Interviewer: The target is acyl carrier protein from Synechococcaceae, possibly just one domain of it, with this sequence: MGESLPDKQELQDRLIEILHRISGADPSTIKPESLLMEDIGIDSLGFYEILIEADTSFGIRIKEEDLLKFRTVADIQSHLESLDIQPTHAETT

The starting design is a 66-residue minibinder: QRRQRRRLIRRARRLLRFIRRRGHYSKRFIRQLFRAFLGLFQAAPGPDDAAELRQVEREFEEVEQQ

In silico complex, binder last:
Amino acid sequence: MGESLPDKQELQDRLIEILHRISGADPSTIKPESLLMEDIGIDSLGFYEILIEADTSFGIRIKEEDLLKFRTVADIQSHLESLDIQPTHAETT
Amino acid sequence: QRRQRRRLIRRARRLLRFIRRRGHYSKRFIRQLFRAFLGLFQAAPGPDDAAELRQVEREFEEVEQQ
Repeated sequence: MGESLPDKQELQDRLIEILHRISGADPSTIKPESLLMEDIGIDSLGFYEILIEADTSFGIRIKEEDLLKFRTVADIQSHLESLDIQPTHAETT
Repeated sequence: QRRQRRRLIRRARRLLRFIRRRGHYSKRFIRQLFRAFLGLFQAAPGPDDAAELRQVEREFEEVEQQ
């Protein structure tokens, strides 16, 4: 199921699942505006776990310097979209 | 309480396995990862498990020296 990067909705669902696995936070409470540390409970090691899970799940390498700037779930989602959602919609171009 | 430290060690070792397989992570990245682990480990309640901590430290050093 992780052979290719999914569309935005599937990406969001899988990101929520990753955050749930790392933090234990209830997936239904995870929203784009949720703060990674304060709301979801990601600790300093958890940020490295996010980086590893993104690589494993999406084949995407998040740079440590960018990761440490993320505050919300939306920050991660937008970053992932900027790396892969550019017009790789190749089947239509 | 004791489980918190064991869980931290488990988490760190999982990350090291991934890093070892990929082989692309810088020495700086590995040092920062160790610092993050150590900070949480030292803050966590539980008995001092010096032998197990030393083993984890050695694992980080081995990966860093690749």

How does it sit?

Designer: Every structure and outcome here is a computed estimate, not a measurement. Two binder helices and their connecting loop cover a hydrophobic patch ringed by acids. The binder's L15, F18, Y25, F29, L33, A36 and L40 lie against the target's L45, Y48, L51 and I52. Binder R11 forms salt bridges with target D43 and E49, R14 with E53, and R22 with D55.

Interviewer: The first round replaces R with S at position 14, in the first helix, and F with I at position 37, in the second. What happens?

Designer: The pair is expected to hurt badly. Binder I37 rests against target L45, which the phenylalanine only grazed, but S14 gives up the salt bridge to target E53. That lost charge pairing may be the cost.

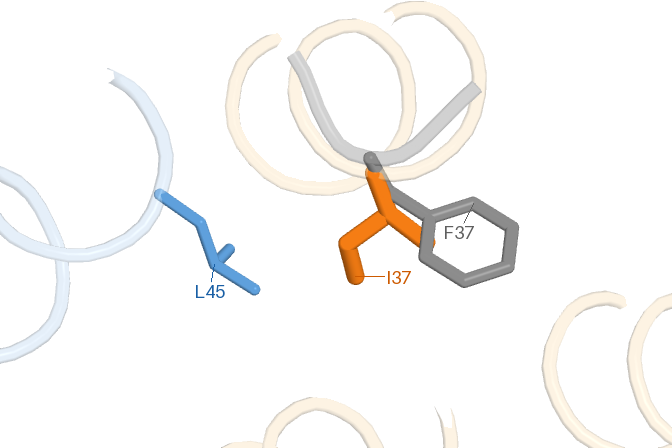
F to I at binder position 37 near target L45, with the old side chain gray, the new one orange and target residues blue. Each close-up shows one of several predicted models, with close polar atoms joined by dashes; the discussion ignores those that don't recur across predictions.

Interviewer: What about L to E at position 15, L to I at 33 and F to Y at 37?

Designer: They underperform heavily in silico, and no reliable arrangement emerges. Binder L15 lay against target L45, E49 and I52, so a glutamate there plausibly puts negative charge among hydrophobic groups and beside another acid. The other replacements could contribute too.

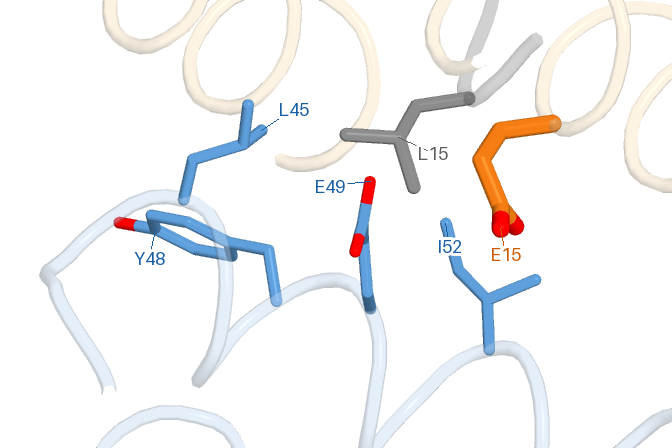
L to E at binder position 15, with target L45, Y48, E49 and I52.

Interviewer: And R to H at position 11 with L to A at 15?

Designer: This is predicted to boost binding, and it becomes the best design so far. Binder H11 trades arginine's salt bridges for a hydrogen bond to target E49 and packing against I22 and E49. The small A15 only brushes target I52. Elsewhere, binder R7 gains hydrogen bonds to the backbone of target I22 and S23, and binder F18 reaches target T56. Smaller side chains may let the first helix settle differently, though neither replacement can be credited alone.

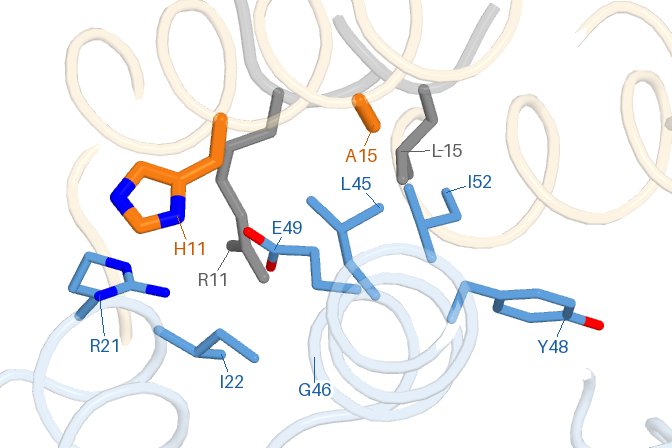
R to H at binder position 11 and L to A at 15, with target I22, L45, E49 and I52.

Interviewer: With those kept, what does R to G at position 14 plus F to H at 37 do?

Designer: The calculation strongly disfavors it and yields no convincing complex. Binder R14 sits near the like-charged target R21, but it also pairs with E53. Glycine removes that pairing and tends to loosen helices. Binder F37 had only marginal contact with target L45.

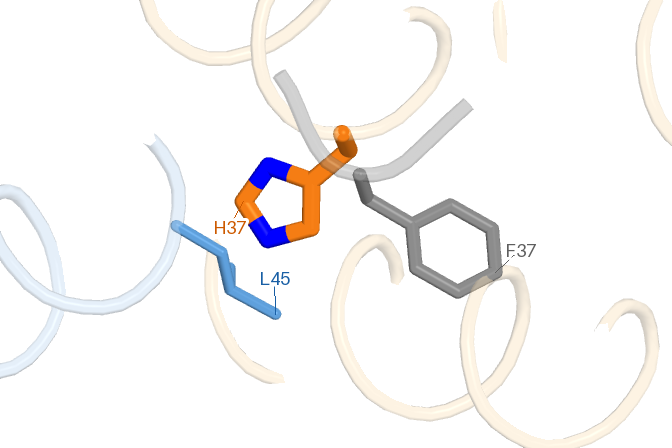
F to H at binder position 37, beside target L45.

Interviewer: Next is R to Q at position 22, Q to R at 32 and G to E at 39.

Designer: The predicted result is about level, so the best design so far stays. Binder Q22 still leans on target D55 without the salt bridge, while R32 adds one to target E64, perhaps an even trade. Binder position 39 makes no lasting contact either way, and L33 slips off target L45.

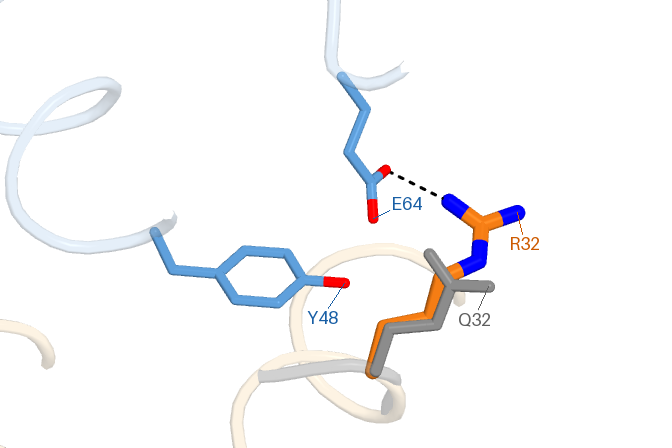
Q to R at binder position 32, with target Y48 and E64.

Interviewer: How about R to H at position 22 and A to D at 36?

Designer: That is far inferior by the score. Binder H22 leaves target D55 and just skims T56. Binder D36 keeps alanine's contacts with target S44 and Y48 and adds a hydrogen bond to Y48, but partly burying an acid on this acidic target may cost more than the bond returns.

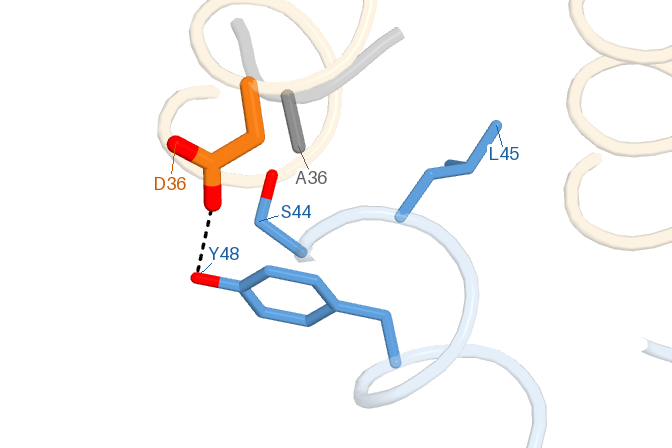
A to D at binder position 36, with target S44, L45 and Y48.

Interviewer: What of R to K at position 14, Y to I at 25 and L to M at 33?

Designer: Binding is predicted to diminish sharply. Binder K14 preserves the bridge to target E53, and M33 keeps target Y48 while swapping L45 for I52. In the loop, binder I25 loses tyrosine's packing on target I52 and its hydrogen bond to D55, which makes it my main suspect. Binder R7, H11 and F18 also shed contacts, though F18 picks up target D55.

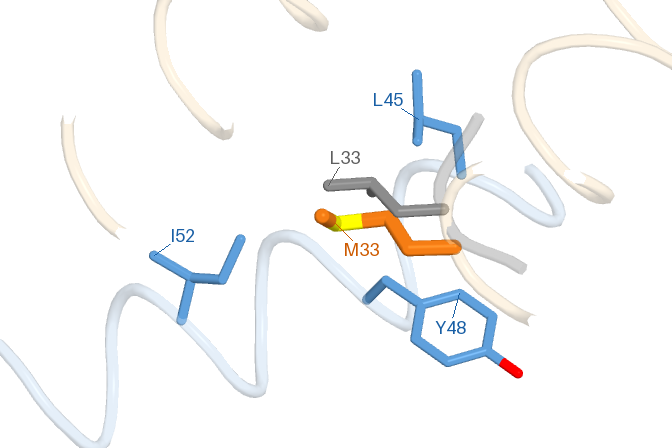
L to M at binder position 33, with target L45, Y48 and I52.

Interviewer: Suppose we take R to M at position 3 and Y to L at 25.

Designer: Expect that to hurt a great deal, with no dependable placement of the binder. Its R3, ahead of the first helix, formed salt bridges with target D43 and E49, which methionine cannot do. Leucine likewise lacks the hydroxyl that binder Y25 offered target D55.

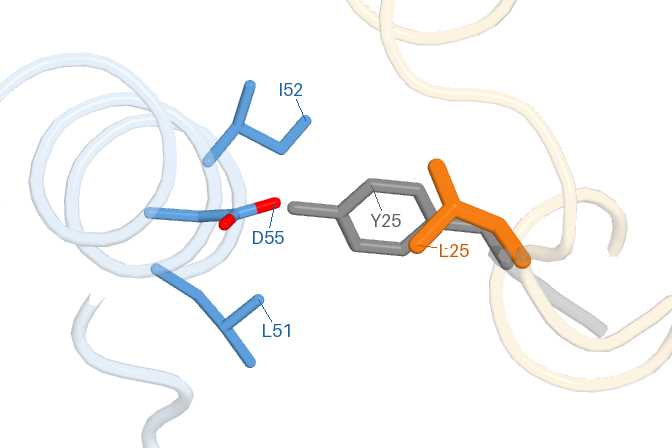
Y to L at binder position 25, laid onto the earlier design's pose, with target L51, I52 and D55.

Interviewer: And R to M at position 3 with R to E at 22?

Designer: This variant underperforms by a wide margin in silico. Binder M3 finds no stable partner, and E22 puts a negative charge beside target D55, probably turning attraction into repulsion. Binder R7 also loses its bond to the backbone of target S23.

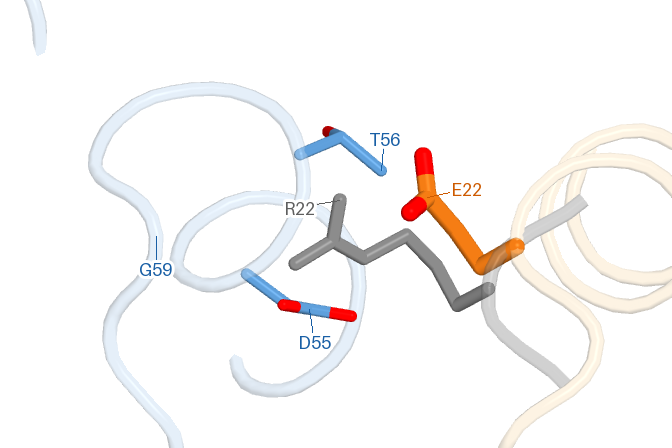
R to E at binder position 22, with target D55, T56 and G59.

Interviewer: Then R to N at position 3, R to H at 22 and H to D at 24?

Designer: They are heavily disfavored by the calculation. In the loop, binder D24 forms a salt bridge with target R61, where histidine hydrogen-bonded to both D55 and R61. But binder N3 and H22 hold nothing consistently, and R7 lets go of target S23. The new bridge apparently cannot cover those losses.

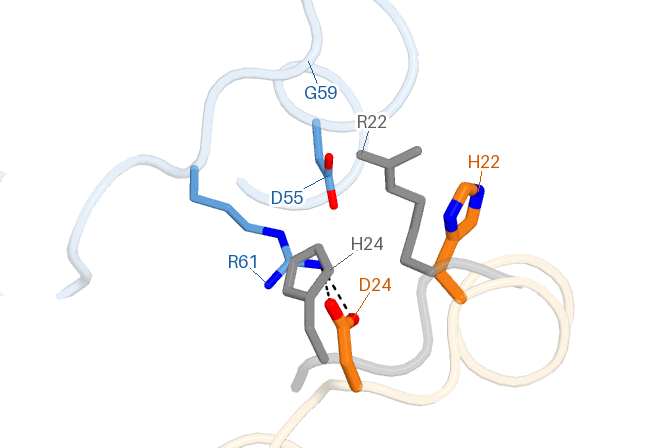
H to D at binder position 24 and R to H at 22, with target D55, G59 and R61.

Interviewer: What comes of R to W at position 3 and F to H at 18?

Designer: Predicted binding falls steeply. Binder W3 gains no lasting contact in place of the salt bridges, and the more polar H18 keeps target I52 but loses T56. Binder R7 again releases target S23. Bulk seems a poor substitute for charge at position 3.

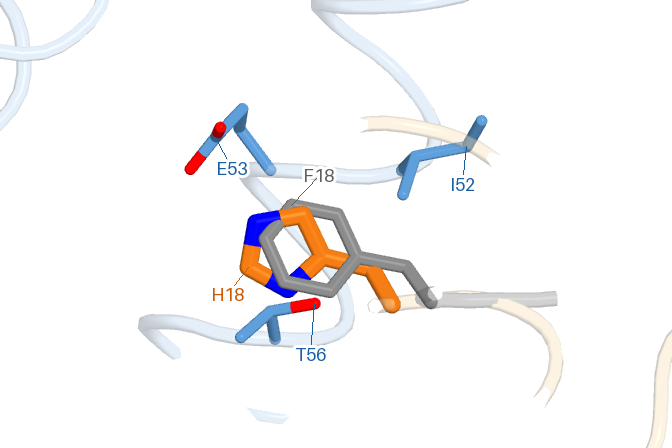
F to H at binder position 18, with target I52, E53 and T56.

Interviewer: How do R to V at position 3, L to V at 8 and R to F at 14 fare?

Designer: They are much inferior by the score, leaving the binding geometry uncertain. Binder L8 hardly reached target D43 and L45, so the likelier cause is removing both arginines, which paired with target D43, E49 and E53.

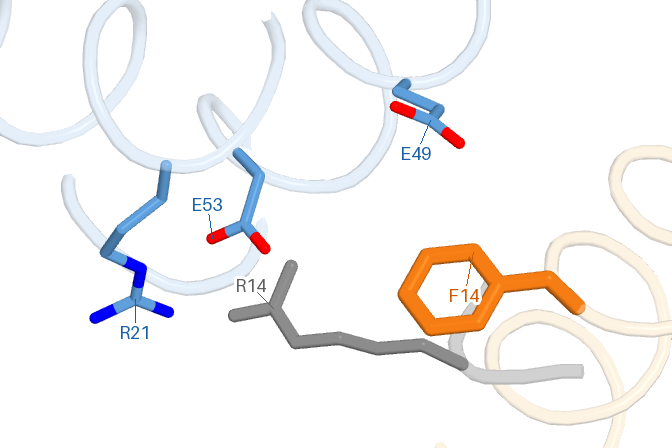
R to F at binder position 14, with target R21, E49 and E53.

Interviewer: And L to E at position 33 with A to V at 36?

Designer: The combination is expected to hurt severely, and it gives no trustworthy pose. Binder L33 covered target L45 and Y48, a poor setting for glutamate's charge. Valine is a milder change from A36, which touched target S44 and Y48, so I suspect the acid.

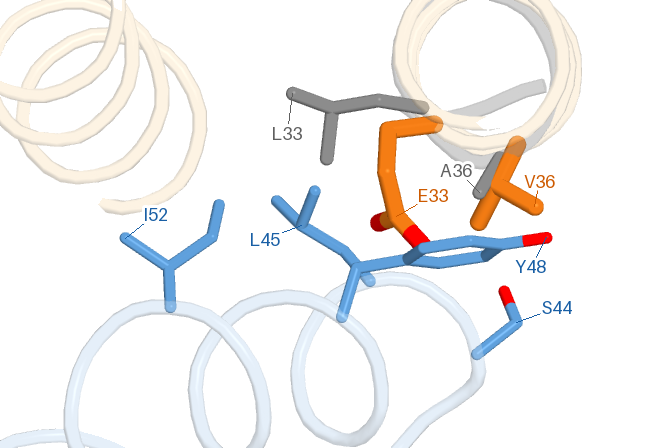
L to E at binder position 33 and A to V at 36, laid onto the earlier design's pose, with target S44, L45, Y48 and I52.

Interviewer: What about R to D at position 3 and Y to E at 25?

Designer: The calculation disfavors these greatly and settles on no credible complex. Both add acids where the binder met acids, position 3 at target D43 and E49, and position 25 at target D55. Repulsion is a reasonable guess, along with losing the ring that lay on target I52.

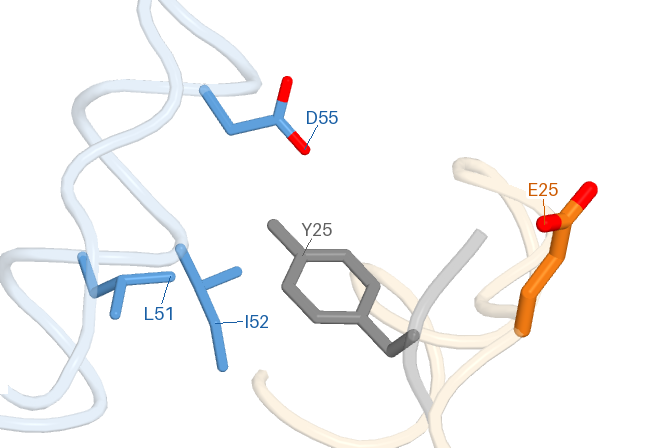
Y to E at binder position 25, laid onto the earlier design's pose, with target L51, I52 and D55.

Interviewer: Now F to L at position 18, Q to R at 32 and A to V at 36.

Designer: This trio outperforms the best design so far in silico and takes its place. Binder L18 keeps target I52 and T56. Binder R32 leaves target Y48 for a salt bridge with E64, which binder F29 now touches too. Binder V36 adds target L45 to S44 and Y48, while L33 loses L45. Snugger packing and the added bridge, this time with R22 retained, may explain the gain, but no replacement is isolated.

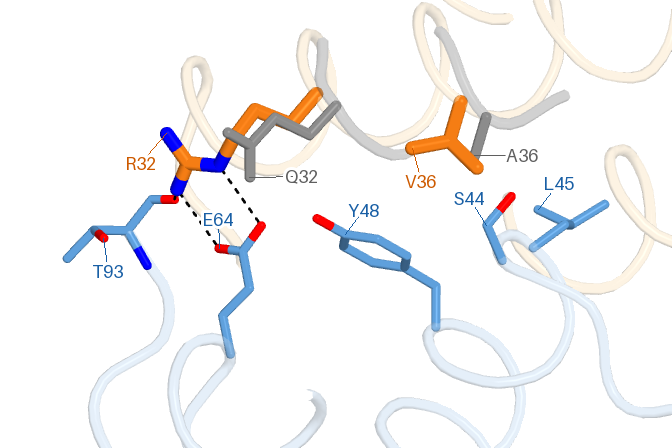
A to V at binder position 36 and Q to R at 32, with target S44, L45, Y48 and E64.

Interviewer: Building on that, what do R to L at position 7 and S to A at 26 do?

Designer: They are predicted to diminish binding greatly, with no clear docking arrangement. Binder S26 had no regular target contact, whereas R7 hydrogen-bonded to the backbone of target I22. Leucine's side chain cannot do that, which may be the problem.

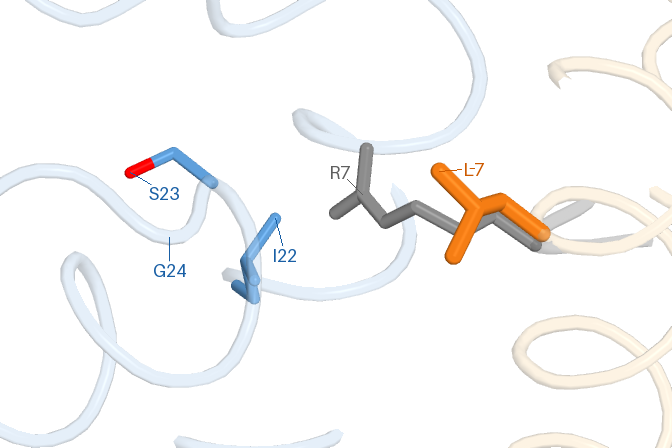
R to L at binder position 7, laid onto the earlier design's pose, with target I22, S23 and G24.

Interviewer: And R to L at position 7, R to F at 32 and L to I at 40?

Designer: These underperform markedly in silico, again without a reliable fit. The binder gives up the side chains that bonded to target I22 and E64, and reshapes the one lying against target D43 and L45. Any of these could contribute.

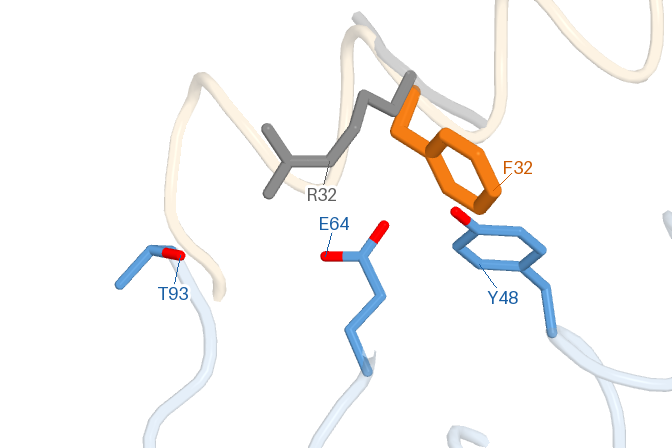
R to F at binder position 32, laid onto the earlier design's pose, with target Y48 and E64.

Interviewer: Which design is best overall?

Designer: The one carrying H11, A15, L18, R32 and V36. It is far superior to the start by the score, and its interface is confidently predicted: QRRQRRRLIRHARRALRLIRRRGHYSKRFIRRLFRVFLGLFQAAPGPDDAAELRQVEREFEEVEQQ

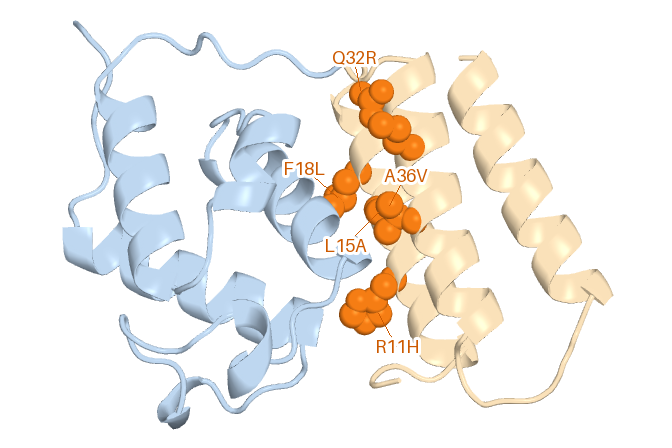
The whole final complex, with the target pale blue, the binder pale orange and side chains that differ from the start as orange spheres.

Interviewer: So what does this target want from a binder?

Designer: The predictions favor a hydrophobic center with a positive rim. Binder L18, I19, F29, L33, V36 and L40 cover target L45, Y48, L51 and I52, with a small residue at 15. Binder Y25 both packs there and hydrogen-bonds to target D55, a combination that aliphatic side chains cannot supply.

Around the rim, they favor binder arginines at 3 for target D43 and E49, at 14 for E53, at 22 for D55 and at 32 for E64, although glutamine at 22 is tolerated alongside R32. Binder R7, H11 and H24 supply hydrogen bonds to the target's I22 backbone, E49 and D55, respectively.

They disfavor acids in the hydrophobic center or facing the target's acids, and removing R3, R7, R14 or Y25. Every round changes several residues together, so each of these preferences remains an inference.